Student: The target is an NYN domain-containing protein from Actinomycetota: MASVLVDGENVRRSLWPNIGRDELEQRAGAWGRDRGHDVVVVWEGAETADDVIARRVTELPPPLWVVTSDRELRERVADGVERIVGGGSFARELP

The starting minibinder is: NNHSKSPKSKFYDILFEIFNSNLDRLVKKGIITEKEAKELMSIMSDAIDQDNEELPLILVKLAQ

Folding the sequences together gives this model.
């Protein structure tokens, strides 16, 4: 059981054609239920998704996973998470 | 703050967007099939993920 923080736009862009935000949330949620993980998809808003994810990594109980292919975000969160999964790798596992 | 990203991170965001737009156009014109577009996207996504795994340590060491 991990809390999985998903960089939403990064994952959407890793698919052709791009999927909508609601579709990604539905499929990522199903992925998490199938594997017993708690999945949160993070979108841009008042803060960037990167900033939200980096902050949440310090707030949530381990184990933590982050899903992103964004190199800067991967480096920012590396010390605080158990696993970082690439956006393309994650996208290909979605049901 | 969208402007806090490193140049390398912005490059990958731009690359994904350009690649998706071009795949859309090529499929619409019938130059490639939808199956080919999906395969090309998968190849590009895998290459970026492999680059992230192969180069991050080297880049960190060089930055130090």
């Amino acid at each position: 059981m991990a809390s999985v923080l998903v960089d939403g736009e990064n994952v959407r862009r890793s698919l052709w054609p791009n999927i909508g935000r609601d579709e990604l949330e539905q499929r990522a949620g199903a992925w998490g239920r199938d594997r017993g993980h708690d999945v949160v998809v993070v979108w841009e808003g008042a803060e960037t998704a990167d900033d939200v994810i980096a902050r949440r990594v310090t707030e949530l109980p381990p184990p933590l996973w982050v899903v992103t292919s964004d190199r800067e975000l991967r480096e920012r969160v590396a010390d605080g998470v158990e696993r970082i999964v690439g956006g393309g790798s994650f996208a290909r596992e979605l049901p | 703050n969208n402007h806090s990203k490193s140049p390398k991170s912005k490059f990958y965001d731009i690359l994904f967007e350009i690649f998706n737009s071009n795949l859309d156009r090529l499929v619409k014109k019938g130059i490639i099939t939808e199956k080919e577009a999906k395969e090309l996207m998968s190849i590009m996504s895998d290459a970026i993920d492999q680059d992230n795994e192969e180069l991050p340590l080297i880049l960190v060491k060089l930055a130090q």

Tutor: Nothing here has been tested at the bench, so the structures and all changes in binding are computed predictions.

Student: What does Asp49Glu do to the binder?

Tutor: Predicted binding is essentially unchanged. The model cannot place the binder reliably with either acid at this position in helix 2, so the starting design remains the incumbent.

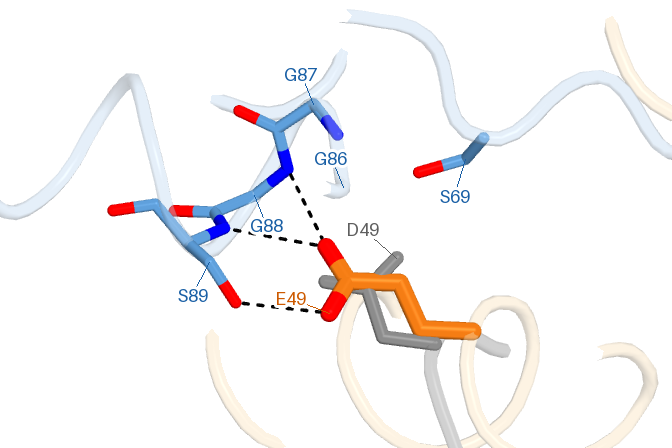
Asp49Glu near target Ser69 and Gly86 to Ser89, with the old side chain gray, the new one orange and target residues blue. Throughout, dashed lines are the polar contacts of just the one model drawn; the text goes by what most predictions agree on, which may be fewer bonds.

Student: And Lys5Ile?

Tutor: The calculation is indifferent to it. Trading a positive charge for a hydrophobic group in the binder's N-terminal loop leaves the docking uncertain, and Lys5 stays.

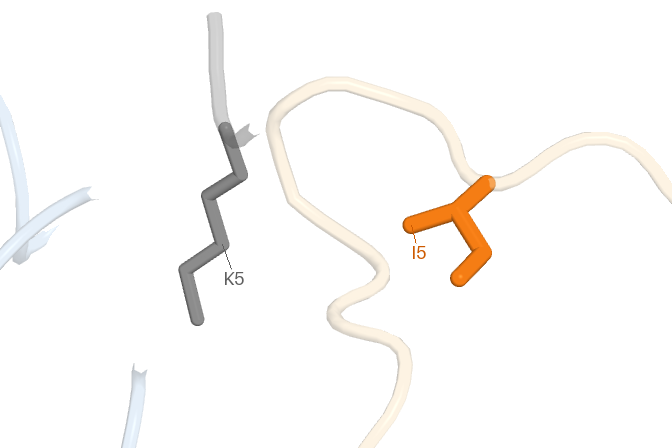
Lys5Ile, with no target residue near enough to draw.

Student: What about Pro56Ala, in helix 3?

Tutor: It is predicted to boost binding and becomes the incumbent. The binder now docks in a credible position, although Ala56 has no consistent contact with the target. Proline lacks the backbone NH used in helical hydrogen bonds, so alanine may help indirectly by steadying the fold.

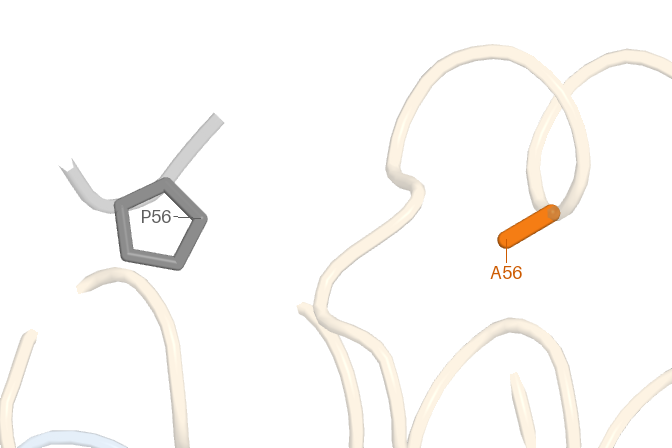
Pro56Ala, with no target residue within drawing range.

Student: How does Ser45Ala + Asp49Glu fare?

Tutor: It brings a large predicted gain, and both mutations are carried forward. In helix 2, Ser45 rested against target Ser14, whereas Ala45 only grazes it and a few neighbors. Asp49 hydrogen-bonded to target Ser69; the longer Glu49 lies against that serine and reaches target Arg74 to form a salt bridge. Binder Ser9 also gains a hydrogen bond to target Glu72, and binder Phe16 settles against target Ser14.

The salt bridge is a plausible contributor, but Asp49Glu alone changed little before Pro56Ala, and neither mutation is isolated in this background.

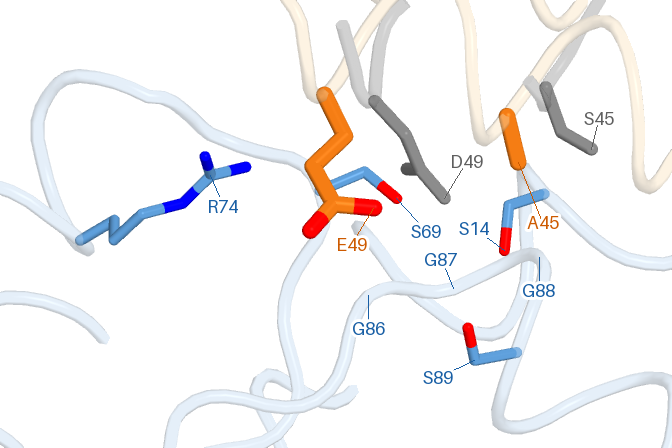
Ser45Ala + Asp49Glu, with target Ser14, Ser69, Arg74 and Gly86 to Ser89.

Student: What happens with Ser42Asp?

Tutor: It is predicted to weaken binding. Ser42 in helix 2 hydrogen-bonds to target Arg92, and aspartate turns that into a salt bridge. However, binder Glu49 shifts toward target Gly86 and no longer packs against Arg74. The new charge pair may cost a better fit nearby, so serine stays.

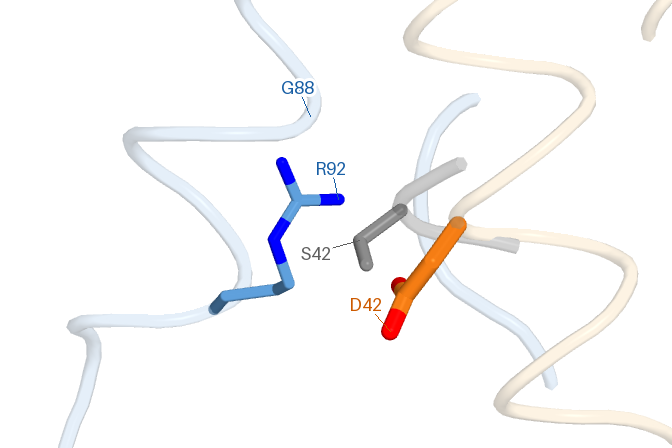
Ser42Asp beside target Gly88 and Arg92.

Student: And Asn20Ala + Ile48Val?

Tutor: The pair is strongly disfavored by the calculation. Asn20 in helix 1 hydrogen-bonds to the backbone of target Leu15, which an alanine side chain cannot do; Ala20 merely brushes target Trp16 and Asn18. In helix 2, Ile48 skims target Ser69, while Val48 has no lasting contact. The bond from binder Ser9 to target Glu72 also disappears. Either mutation could be responsible, and neither is kept.

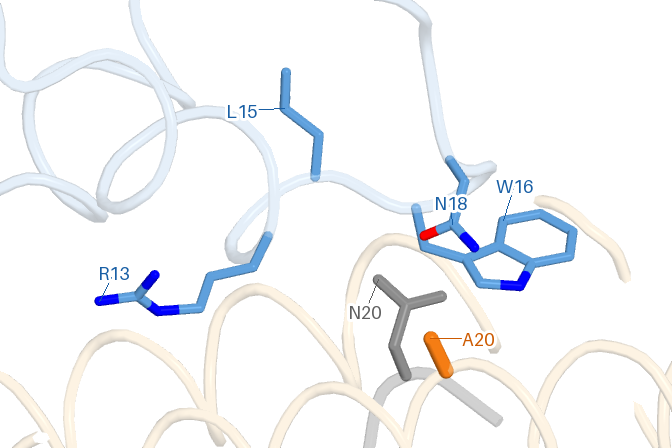
Asn20Ala, with target Arg13, Leu15, Trp16 and Asn18.

Student: What does Asp24Ala do?

Tutor: It gives a predicted loss, so Asp24 remains. Both residues make only glancing contact with target Trp16, and binder Asn20 even gains a backbone hydrogen bond to that tryptophan. The contacts do not explain this result.

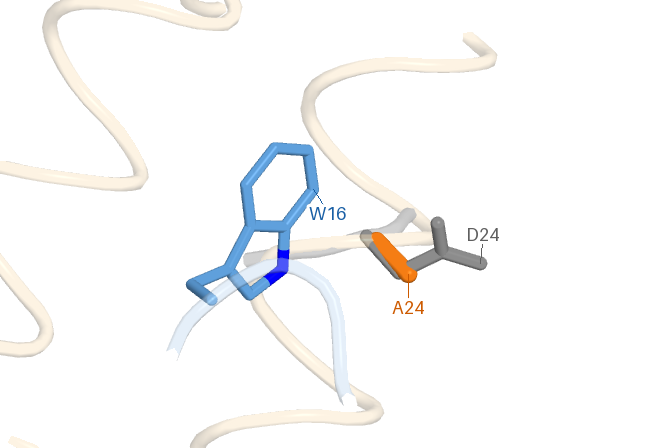
Asp24Ala next to target Trp16.

Student: How about Ile48Leu?

Tutor: It is predicted to diminish binding sharply and is dropped. Leucine skims target Ser69 just as isoleucine does. Elsewhere, binder Phe16 loses its packing with target Ser14 and Glu49 its packing with target Arg74, while binder Ala45 and Glu49 find other surfaces. Isoleucine's exact shape may help position the helices, which would also fit the valine candidate.

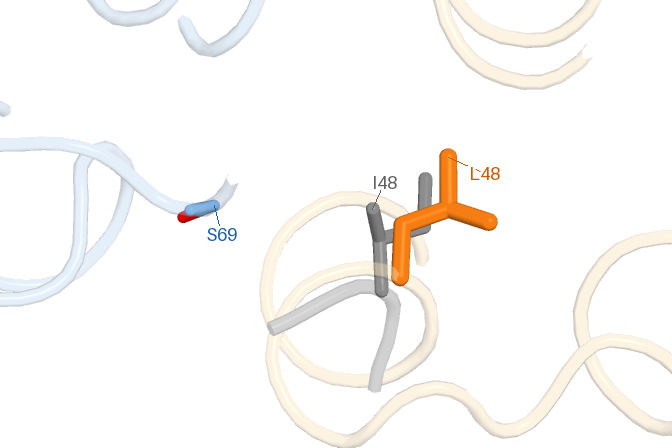
Ile48Leu near target Ser69.

Student: And Glu17Asp?

Tutor: This is favored by the calculation and joins the incumbent. Both acids, projecting from helix 1, form a salt bridge with target Arg13, so the contacts do not reveal the advantage. Perhaps the shorter side chain holds the pair with less flexibility to give up.

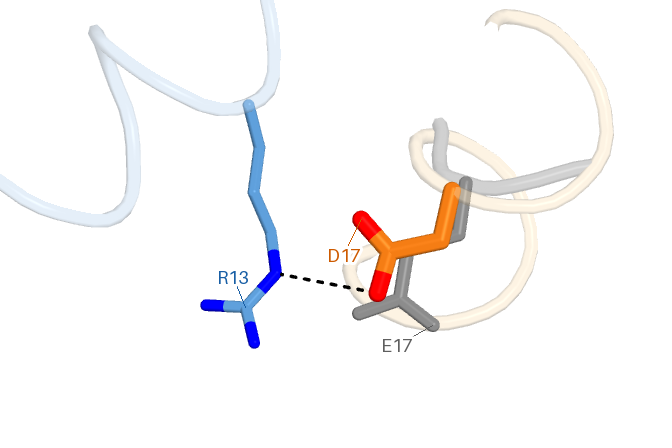
Glu17Asp facing target Arg13.

Student: What about Glu49Arg?

Tutor: That is computed to be highly unfavorable. Glu49 rests against target Ser69 and holds target Arg74 through a salt bridge and a backbone hydrogen bond. With arginine, the binder has no dependable placement, plausibly because positive now faces positive. Glutamate stays.

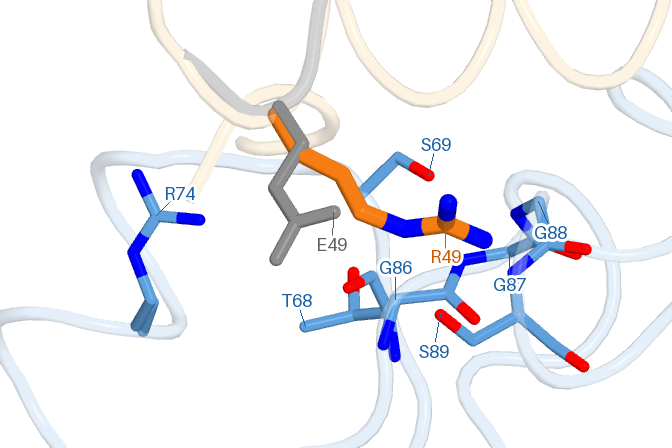
Glu49Arg overlaid on the incumbent's pose, with target Ser69, Arg74 and Gly86 to Ser89.

Student: What does Ser6Gly change?

Tutor: The result is a predicted loss. Ser6, in the N-terminal loop, hydrogen-bonds to target Glu72, and glycine can do so only through its backbone. Binder Asn20 also slips off target Asn18, although Ala45 gains packing against target Ser14. Losing the hydroxyl and loosening the loop may both matter, and serine is retained.

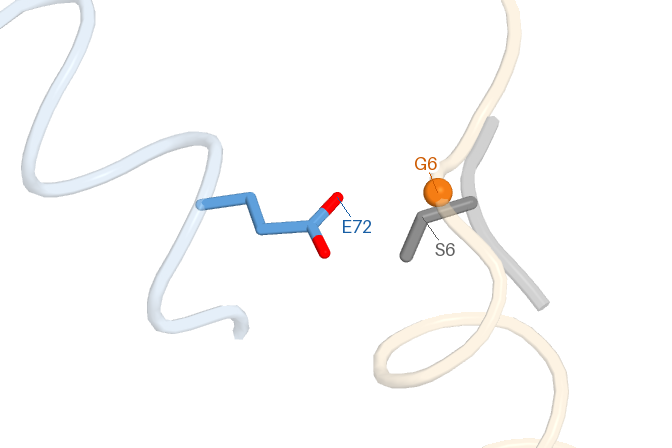
Ser6Gly beside target Glu72.

Student: And Ile43Gln?

Tutor: Computed binding stays about level. Either side chain in helix 2 only brushes target Arg92. A salt bridge appears between binder Glu39 and that arginine without a clear benefit, so the incumbent stands.

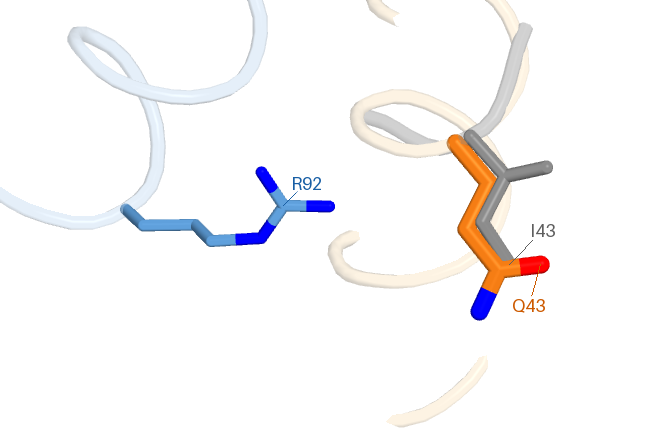
Ile43Gln near target Arg92.

Student: How does Phe16Trp + Asp17Tyr fare?

Tutor: A large predicted loss rules it out. In the incumbent, Phe16 lies against target Arg13 and Ser14, and Asp17 pairs with Arg13. The candidate has no reliable docking position. Tryptophan may be too bulky and tyrosine removes the charge, but their effects cannot be separated.

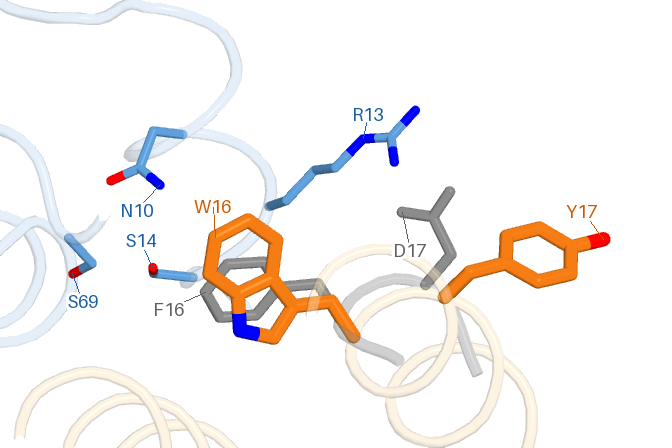
Phe16Trp + Asp17Tyr, with target Asn10, Arg13, Ser14 and Ser69.

Student: What about Asp24Phe?

Tutor: It is predicted to weaken binding greatly and is discarded. Asp24's light contact with target Trp16 gives way to an uncertain placement of the whole binder. Since small alanine is also disfavored, bulk cannot be the whole explanation. Aspartate may support the binder's own structure at this end of helix 1.

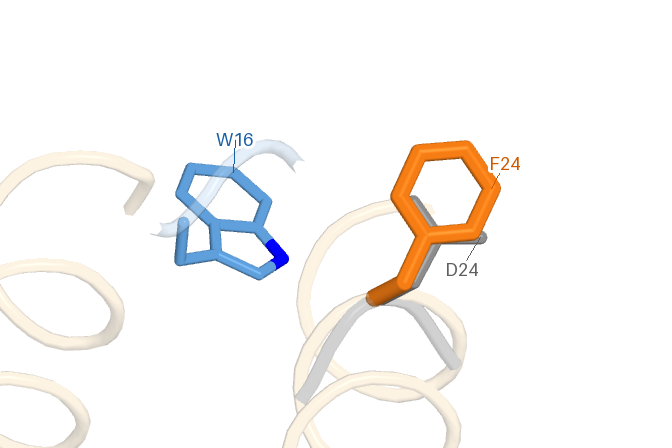
Asp24Phe overlaid on the incumbent's pose, beside target Trp16.

Student: And Glu49Lys?

Tutor: The calculation strongly disfavors it, and Glu49 remains. As with arginine, the contacts with target Ser69 and Arg74 give way to uncertain docking. Both positive residues behaving alike suggests that charge matters here.

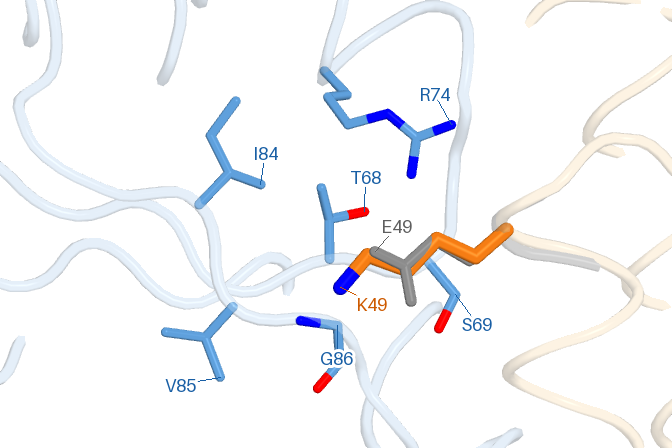
Glu49Lys overlaid on the incumbent's pose, with target Ser69, Arg74 and Ile84 to Gly86.

Student: What happens with Ala37Val?

Tutor: Predicted binding is greatly diminished, so alanine stays. Both residues sit against target Trp16 from helix 2. With valine, though, binder Leu23 loses contact with Trp16, Met41 with target Leu15, and Asn20 with target Asn18. The branched side chain probably wedges this snug patch apart.

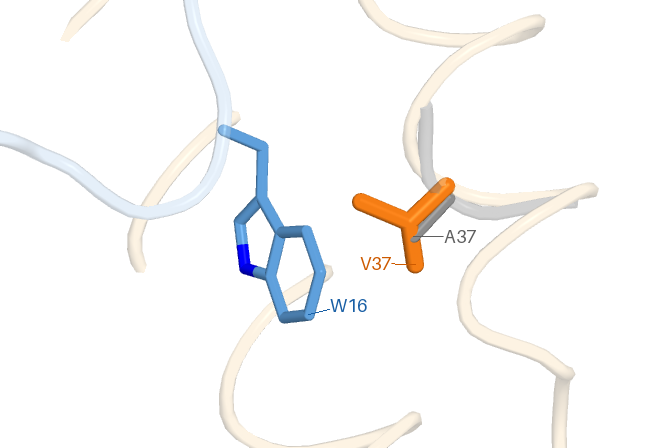
Ala37Val against target Trp16.

Student: And Asn20Gln + Lys38His?

Tutor: Together they are computed to be very unfavorable and are not kept. Gln20 preserves the hydrogen bond to target Leu15's backbone and the packing against Asn18, and adds a bond to Asn18's backbone. In helix 2, Lys38 lies along target Trp16, whereas histidine scarcely reaches it. Binder Phe16 also leaves target Ser14 as Ala45 moves against it. Poorer cover for the tryptophan is a plausible cause, but neither mutation is isolated.

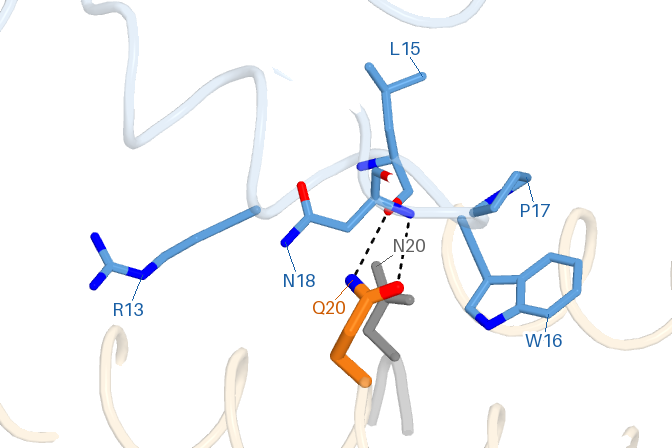
Asn20Gln, with target Arg13 and Leu15 to Asn18.

Student: Which design comes out best overall?

Tutor: The one carrying Glu17Asp + Ser45Ala + Asp49Glu + Pro56Ala, with a confidently modelled interface and a large predicted gain over the start: NNHSKSPKSKFYDILFDIFNSNLDRLVKKGIITEKEAKELMSIMADAIEQDNEELALILVKLAQ

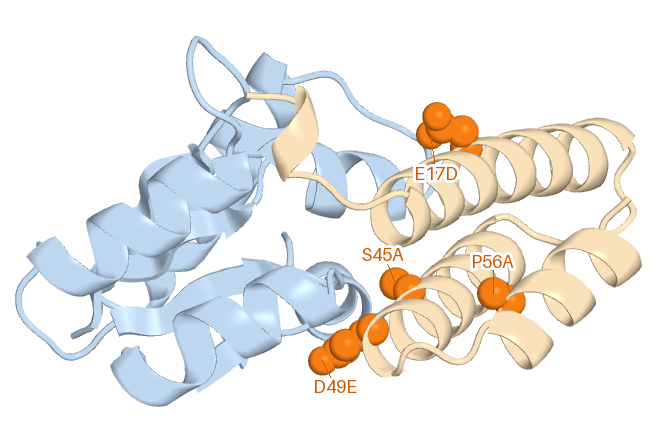
The final complex, with the target pale blue, the binder pale orange and the mutated side chains as orange spheres.

Student: So what does this target want from a binder?

Tutor: The predictions favor a close-fitting cradle for target Trp16, built from binder Leu23, Val27, Glu34, Ala37, Lys38 and Met41, with position 37 kept small. Alongside it, binder Phe16 covers target Arg13 and Ser14, and Asn20 bonds to the backbone of target Leu15.

They also favor acids facing the target's arginines: Asp13 and Asp17 at Arg13, Asp46 at Arg92, Glu49 at Arg74 and Asp51 at Arg71. Small hydroxyl side chains complete the interface, with binder Ser4 bonding to target Thr48, Ser6 and Ser9 to target Glu72, and Ser42 to target Arg92.

The calculations argue against a positive charge at binder position 49, proline at 56, glycine at 6, an acid at 42, and replacing Asp24 or Ile48 despite their faint contacts. An added salt bridge or hydrogen bond does not guarantee a predicted gain, especially when packing elsewhere is lost.